The binder covers a mixed surface on its target, the neck terminator protein of a phage from Tissierellales. A helix carries several positive charges and a tyrosine, and the neighboring loops offer hydrophobic side chains, acidic groups and exposed backbone.

Target sequence: MVIAIKEIRNAIVKGLYEYLGLIPIPIEDVQGKEPYPYITYNFISPYTQFRGQGNYQRDLVPSNDERFELDVEETLELQPQATVSINTYSKDKLEAQELAKKAMDWFKHVGWQYLYDNNIVVVSIEAFGDRTIHIVDYYENRIGFDVIIRFTDEIKRRIETIEIYDINTVIE

The starting design, an 80-residue minibinder: SREAIREILRIMILAQAREVRRLRRAYIKNLDSENEKRILRQLQEARYILHVLKTIFRELFGQEQLSEVEEEVEEDARHQ

Structure prediction before any mutation:
């Protein structure tokens, strides 16, 4: 389900901007004339739910159906993960390194309460390093890291008792 | 005059920096809207124009004087 990714993305963009003073740009939207320094993000793996993971909870809730007193509400709680690649760019390698470190510090610690309040838990930060690339006539200093985040997703459905207890329909 | 050119460029830099800040706020308010990508493009263009103005200023008046104007930009941002 892709809807949760939009909210996760928005929270990260807003929070990083507030801390860094620069808008993180989707990597596909970088223009060739983007002034240094700048930062990009990319959801490499935007929603990964491992098989067999998830908690079902079934609750009896009031019913307005005259045939029954209660309905069953089923909640599936999932803990999907996403991997976000963060990269910083500058003509000055130290500037790119410092900006990348500041972004990493935000995910690692400074932003933890904001992230938590927005349904985001940082699982790990990986691959921090020099990702410098060749650009035609020069090298573009590029420092980056990958952050693995986890968030809670809930899928609810209401199972009317008719679907469960109708004696004329056998249900597995 | 050289002093007049400096003052014109300084004013343009301050005004353009205000436009960039305005567009940043607009972009944040419009995440997930149909206008998100259009505002991002406007922001990128505004940032590029600011970059060009600063480059011209630095070529004409040097980095030290550009740094003075950049401090002014930061002061202007804090008073909004």
């Amino acid at each position: 389900m892709v809807i949760a990714i939009k909210e996760i993305r928005n929270a990260i963009v807003k929070g990083l901007y507030e801390y860094l003073g620069l808008i993180p740009i989707p990597i596909e939207d970088v223009q060739g004339k983007e002034p240094y320094p700048y930062i990009t993000y990319n959801f490499i793996s935007p929603y990964t739910q491992f098989r067999g993971q998830g908690n079902y909870q079934r609750d009896l809730v009031p019913s307005n159906d005259e045939r029954f007193e209660l309905d069953v509400e089923e909640t599936l709680e999932l803990q999907p993960q996403a991997t976000v690649s963060i990269n910083t760019y500058s003509k000055d390698k130290l500037e790119a390194q410092e900006l990348a470190k500041k972004a990493m510090d935000w995910f690692k610690h400074v932003g933890w309460q904001y992230l938590y309040d927005n349904n985001i838990v940082v699982v790990s930060i990986e691959a921090f390093g020099d990702r410098t690339i060749h650009i035609v006539d020069y090298y573009e200093n590029r420092i980056g890291f990958d952050v693995i985040i986890r968030f809670t997703d809930e899928i609810k459905r209401r199972i009317e008792t008719i679907e469960i207890y109708d004696i004329n329909t056998v249900i597995e | 005059s050289r002093e007049a050119i400096r003052e014109i460029l300084r004013i343009m830099i301050l005004a353009q920096a205000r436009e960039v800040r305005r567009l940043r706020r607009a972009y944040i308010k419009n995440l997930d809207s149909e206008n998100e990508k259009r505002i991002l493009r406007q922001l990128q263009e505004a940032r590029y124009i600011l970059h060009v103005l600063k480059t011209i200023f630095r070529e004409l008046f040097g980095q030290e004087q550009l740094s003075e104007v950049e401090e002014e930009v930061e002061e202007d941002a804090r008073h909004q």

All structures and mutation effects described here are inferred by computation, and none is measured.

The binder meets this surface with its first helix, its second helix and the loop between them. Each round mutates the incumbent, the best design so far, and is judged against it. Mutated positions always belong to the binder.

What comes of glutamate in place of Asp32, in the loop, and asparagine in place of Leu43, in the second helix?

Prediction: The pair is computed to be highly unfavorable. Glu32 keeps the contact with target Lys6 and adds a hydrogen bond to target Asn10. But Asn43 only grazes target Ile23, which Leu43 rests against, and binder Ile28 loses that residue too. Lost hydrophobic contact plausibly outweighs the new bond.

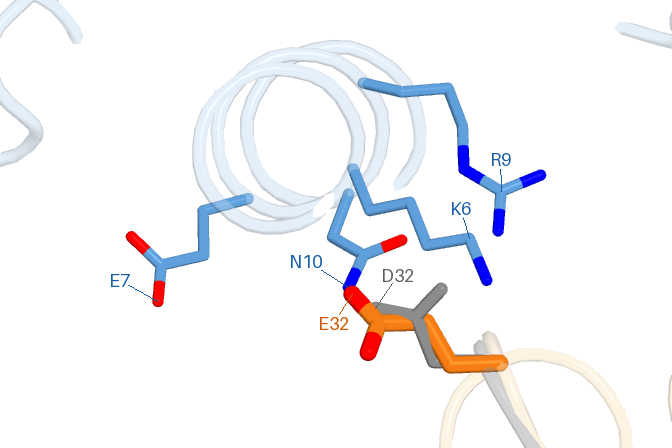
Glutamate in place of Asp32 near target Lys6 and Asn10, with the old side chain gray, the new one orange and target residues blue. In every panel, a dashed line is a polar contact in that particular model; the discussion ignores those that don't recur across predictions.

How does the design fare with valine in place of Ile28, in the first helix, and lysine in place of Arg47, in the second?

Prediction: It is expected to be a much weaker binder. Valine, one carbon shorter, still meets target Lys14 and Tyr17 but no longer Ile23, which binder Leu43 also loses. Lys47 preserves the salt bridge to target Glu34 but drops the hydrogen bond to the backbone of target Pro37. Even conservative mutations can thin an interface.

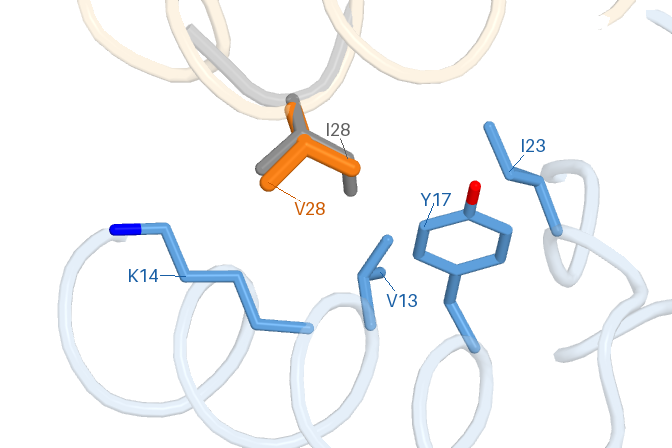
Valine in place of Ile28, with target Lys14, Tyr17 and Ile23.

What about valine in place of Ile28, glutamine in place of Glu36 and tryptophan in place of Arg47?

Prediction: These are predicted to destabilize the complex severely, leaving no reliable binding arrangement. Neutral side chains at 36 and 47, both in the second helix, cannot form the incumbent's salt bridges to target Arg9 and Glu34. Those losses may compound the shortening at 28.

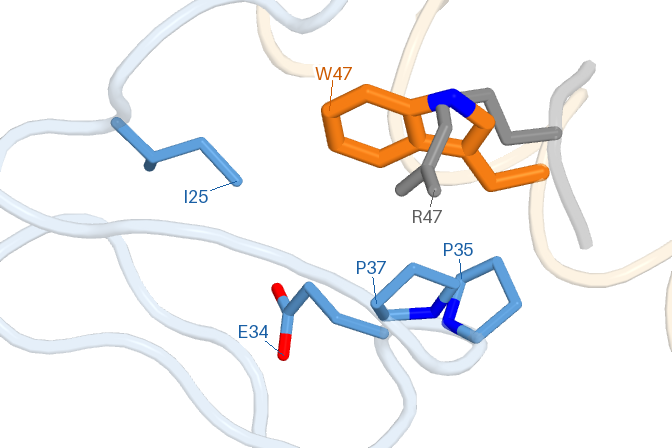
Tryptophan in place of Arg47, with target Glu34, Pro35 and Pro37.

What follows from leucine in place of Arg24, in the first helix, and aspartate in place of His51, in the second?

Prediction: A weaker binder is expected. Leu24 adds target Ile23 to the existing Tyr17 contact, and Asp51 still touches target Pro35. Elsewhere the backbone of binder Leu31 gains hydrogen bonds, while binder Asp32, Leu43 and Gln44 each give up an interaction. These scattered shifts do not identify a cause.

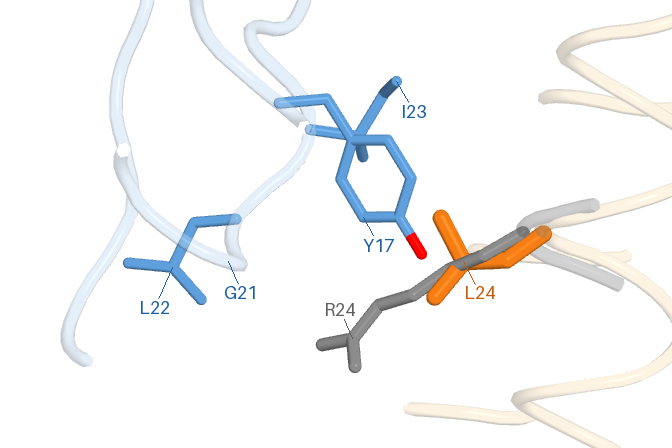
Leucine in place of Arg24, with target Tyr17 and Ile23.

And lysine in place of Arg24, with leucine in place of Ala26 on the same helix?

Prediction: The combination is computed to be favorable and becomes the incumbent. Lys24 lies along target Tyr17 and Ile23, and hydrogen-bonds to the backbone of target Gly21. A flexible chain with a polar tip seems to suit this spot. Position 26 has no lasting target contact before or after, though leucine could contribute indirectly.

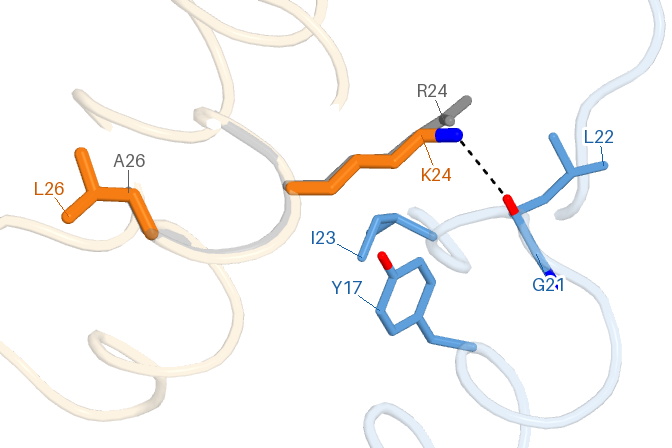
Lysine in place of Arg24 and leucine in place of Ala26, with target Tyr17, Gly21 and Ile23.

What happens on the second helix with asparagine in place of Gln44 and tryptophan in place of Tyr48?

Prediction: The mutations are predicted to destabilize the complex. Gln44 hydrogen-bonds to target Glu34 and the backbone of target Asp29, whereas the shorter asparagine only brushes that loop. Trp48 trades target Lys33 for Pro35, and binder Arg47 loses its salt bridge. Insufficient reach at 44 may be part of the cost.

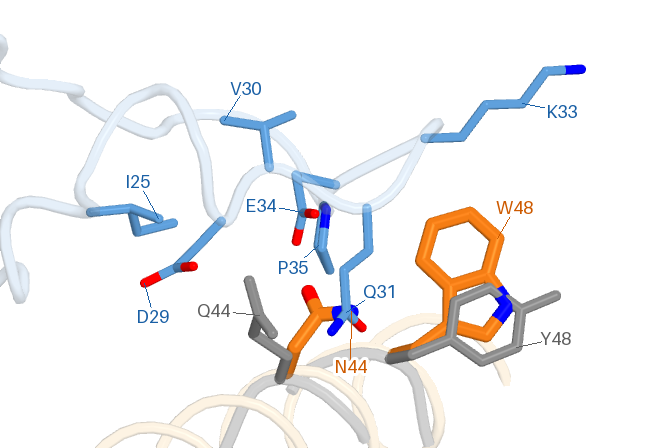
Asparagine in place of Gln44 and tryptophan in place of Tyr48, with target Asp29, Lys33, Glu34 and Pro35.

What is the effect of methionine in place of Ile28, threonine in place of Leu40 and threonine in place of Gln44?

Prediction: The effect is computed to be strongly unfavorable, and the binder cannot be placed with confidence. Methionine changes the shape presented to target Lys14, Tyr17 and Ile23. Threonine, short and a poor helix former, replaces second-helix residues that both reach target Asp29. Any of these could be responsible.

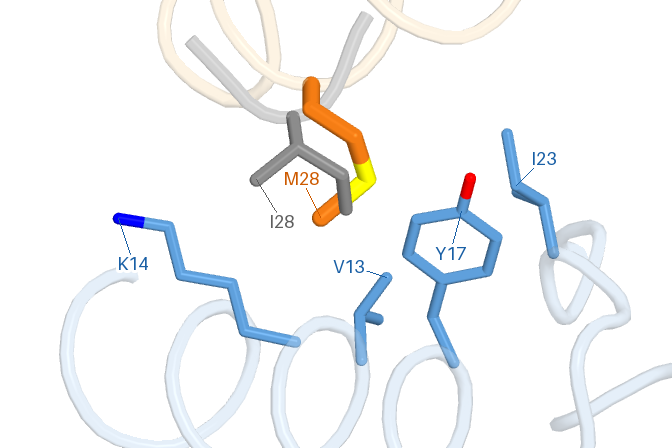
Methionine in place of Ile28, with target Lys14, Tyr17 and Ile23.

How about threonine in place of Ile28 and, on the second helix, arginine in place of Lys37?

Prediction: This variant is expected to bind more weakly. The smaller, polar Thr28 retains target Tyr17 but loses Lys14 and Ile23. Arg37 keeps the salt bridge to target Asp29, without lysine's additional close packing. With the charge preserved, poorer fit is the likelier explanation.

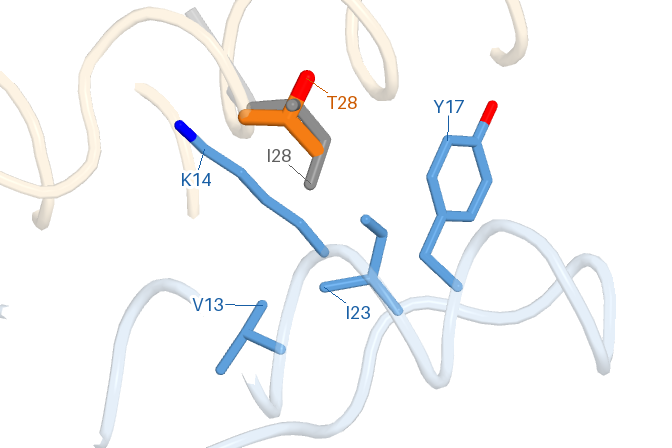
Threonine in place of Ile28, with target Lys14, Tyr17 and Ile23.

What do methionine in place of Lys37 and tryptophan in place of Tyr48 bring?

Prediction: Together they are computed to be unfavorable. Met37 still rests against target Asp29 but has no charge for a salt bridge. Trp48 keeps target Lys33 and adds Pro35. The broader aromatic contact apparently fails to repay the lost ion pair, although tryptophan may carry a cost of its own.

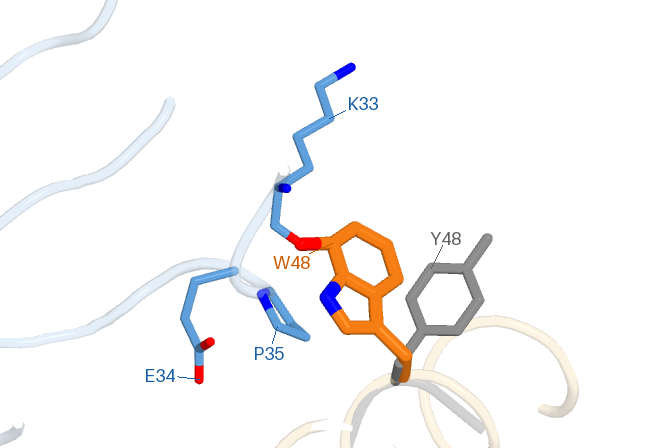
Tryptophan in place of Tyr48, with target Lys33 and Pro35.

What results from arginine in place of Tyr27, on the first helix, with alanine in place of Lys37 and glutamine in place of Leu43?

Prediction: The complex is predicted to be greatly destabilized, with no dependable docking. In the incumbent, Tyr27 and Leu43 both cover target Ile23, and their replacements are much more polar. Alanine also removes the charge facing target Asp29, so hydrophobic and electrostatic support probably fail together.

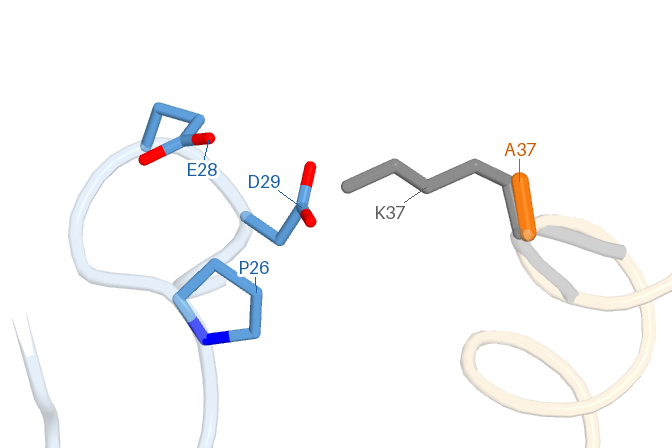
Alanine in place of Lys37 near target Asp29, with the variant overlaid on the earlier design's pose.

How does the first helix respond to phenylalanine in place of Lys24 and valine in place of Ile28?

Prediction: A far weaker binder is expected, and its position on the target is uncertain. Phenylalanine cannot supply lysine's hydrogen bond to target Gly21, and valine shortens a neighbor of target Ile23. Every variant with Val28 has fared badly, so the ring cannot be singled out.

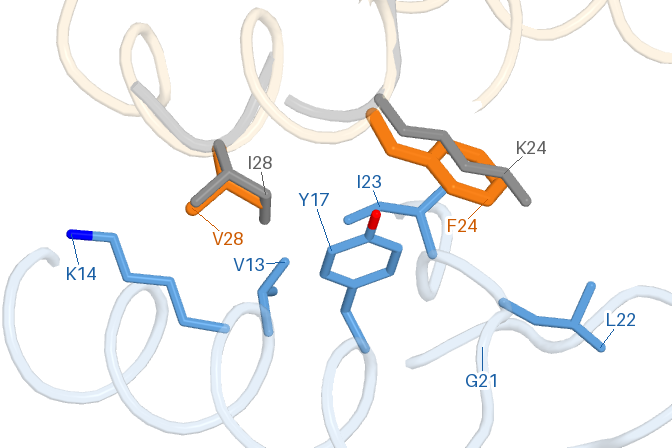
Phenylalanine in place of Lys24 and valine in place of Ile28, with target Tyr17, Gly21 and Ile23.

What of asparagine in place of the loop's Leu31, together with tyrosine in place of Lys37?

Prediction: The pair is predicted to destabilize the complex, and the binder sits differently. Leu31 nestles against target Asn10, Val13 and Lys14, but Asn31 finds no consistent partner. Tyr37 leaves target Asp29 for Arg9, Asn10 and Val13, and hydrogen-bonds to target Tyr41. The new contacts seem a poor exchange for the old.

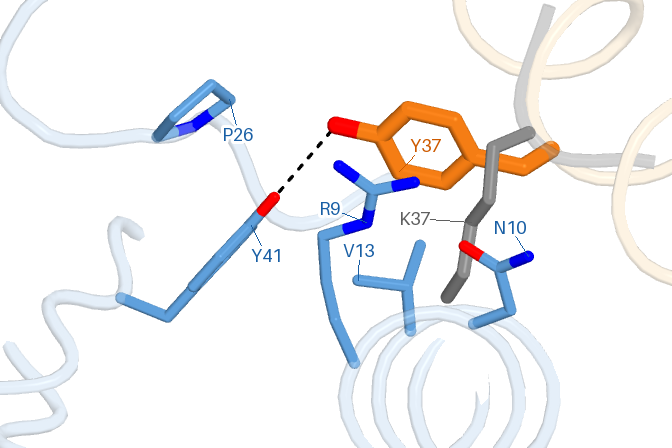
Tyrosine in place of Lys37 near target Arg9, Asn10, Val13 and Tyr41, with the old binder overlaid on the new pose.

What happens with aspartate in place of Leu31 and alanine in place of Glu36?

Prediction: The outcome is computed to be very unfavorable, with no trustworthy placement of the binder. Aspartate puts a charge where leucine meets the hydrophobic target Val13, and alanine cannot pair with target Arg9. Both changes probably loosen the hold on the target's helix.

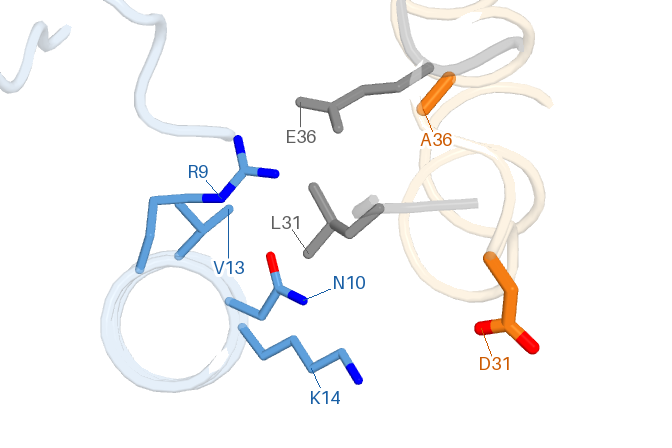
Aspartate in place of Leu31 and alanine in place of Glu36 near target Arg9 and Val13, with the variant overlaid on the earlier design's pose.

What about alanine in place of Ile8, glutamate in place of Lys24 and lysine in place of Arg25, all in the first helix?

Prediction: This design is expected to be a stronger binder and takes over as incumbent. Glu24 stays against target Tyr17 and Ile23, now hydrogen-bonding to Tyr17 instead of Gly21. Position 8 remains without steady target contact, and Lys25 comes just within reach of target Tyr17. Binder Ile28 gains target Val13, while binder Lys37 keeps its salt bridge with less packing. Since gains accompany either charge at 24, hydrogen bonding may matter more there than sign, though neither mutation is tested alone.

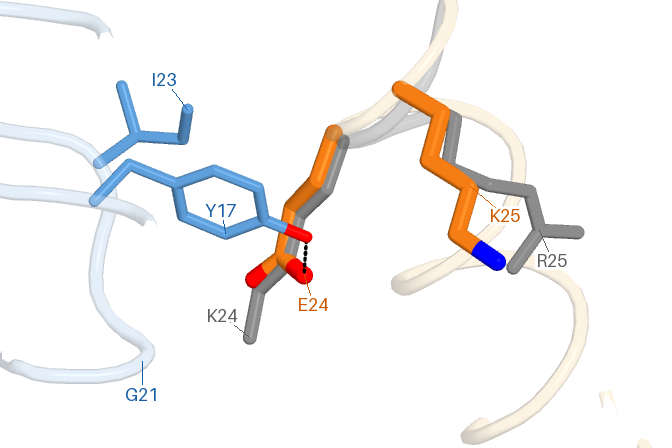
Glutamate in place of Lys24 and lysine in place of Arg25, with target Tyr17, Gly21 and Ile23.

How do glycine in place of Asp32 and, in the second helix, tyrosine in place of Phe57 compare?

Prediction: They are computed to be roughly neutral, so the incumbent stays. Gly32 only skims target Lys6, which aspartate rests against, and binder Lys37 regains its packing with target Asp29. Neither ring at 57 engages the target steadily. The side chain at 32 appears dispensable here.

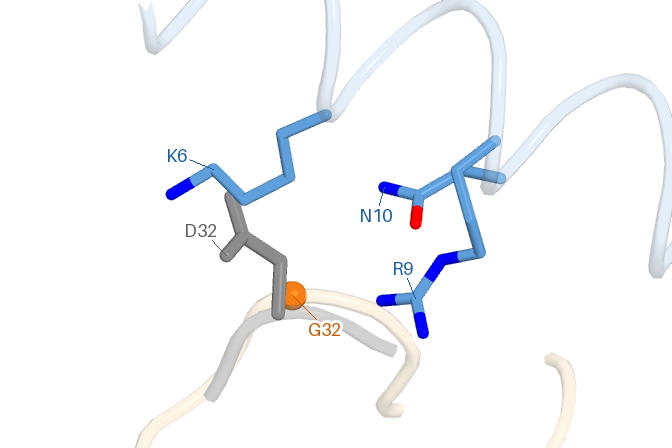
Glycine in place of Asp32, with target Lys6, Arg9 and Asn10.

What comes of proline in place of Lys37 and threonine in place of Leu40?

Prediction: They are predicted to destabilize the complex sharply, and no convincing bound structure emerges. Both original residues engage target Asp29, lysine by charge and leucine by packing. Proline removes the charge and may distort the helix, while threonine offers less nonpolar surface.

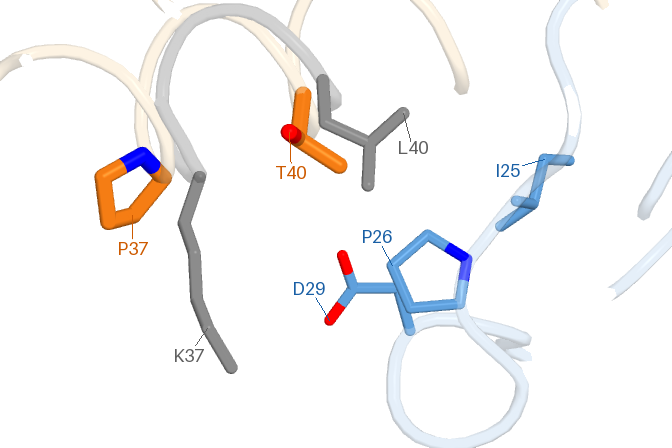
Proline in place of Lys37 and threonine in place of Leu40, with target Ile25, Pro26 and Asp29.

And tyrosine in place of Gln44, threonine in place of Arg47 and isoleucine in place of Tyr48?

Prediction: Binding is expected to be about unchanged, and the incumbent is kept. Tyr44 gives up glutamine's hydrogen bonds but lies along target Gln31, Lys33 and Glu34, bonding to the Lys33 backbone. Thr47 keeps target Pro35 without arginine's bonds to the target backbone, and Ile48 moves from target Lys33 to Pro35. Binder Arg41 adds a hydrogen bond to target Gln31. Gains and losses appear to balance.

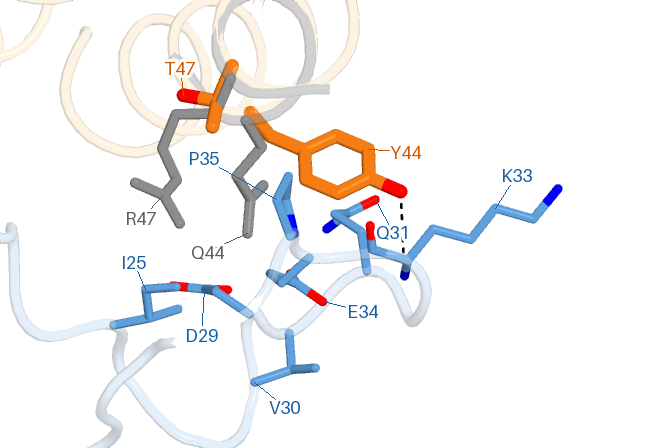
Tyrosine in place of Gln44 and threonine in place of Arg47, with target Gln31, Lys33, Glu34 and Pro35.

The best design overall carries Ala8, Glu24, Lys25 and Leu26. It is expected to be a much stronger binder than the starting design, and its interface is predicted with confidence.

Final sequence: SREAIREALRIMILAQAREVRRLEKLYIKNLDSENEKRILRQLQEARYILHVLKTIFRELFGQEQLSEVEEEVEEDARHQ

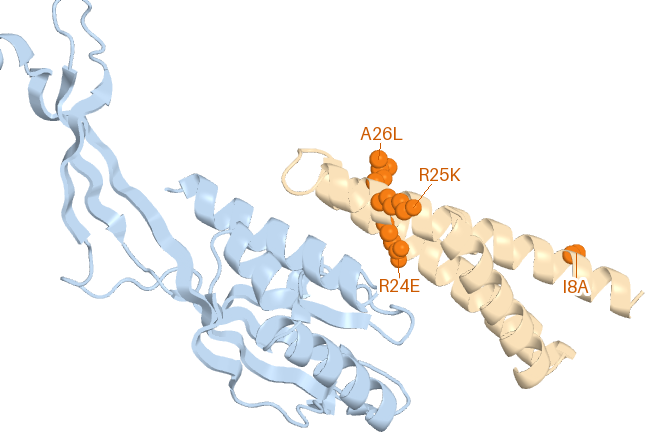
The whole final complex, with the target pale blue, the binder pale orange and side chains that differ from the start as orange spheres.

Because the mutations come in groups, the lessons for single positions remain inferences. The predictions favor hydrophobic cover over target Val13, Tyr17 and Ile23, supplied by binder Tyr27, Ile28, Leu31 and Leu43. At binder position 24 they favor a flexible side chain that combines packing with a hydrogen bond, as glutamate does with target Tyr17. They also favor binder Glu36 opposite target Arg9, and binder Lys37 and Leu40 against target Asp29.

Along the target loop from Asp29 to Pro37, binder Gln44, Arg47 and Tyr48 serve well, although tyrosine, threonine and isoleucine together do about as well. Binder position 32 can accept glycine. The predictions count against replacing Ile28, making positions 27, 31, 40 or 43 more polar, shortening Gln44, putting tryptophan at 48, or removing the charges at 36 and 37.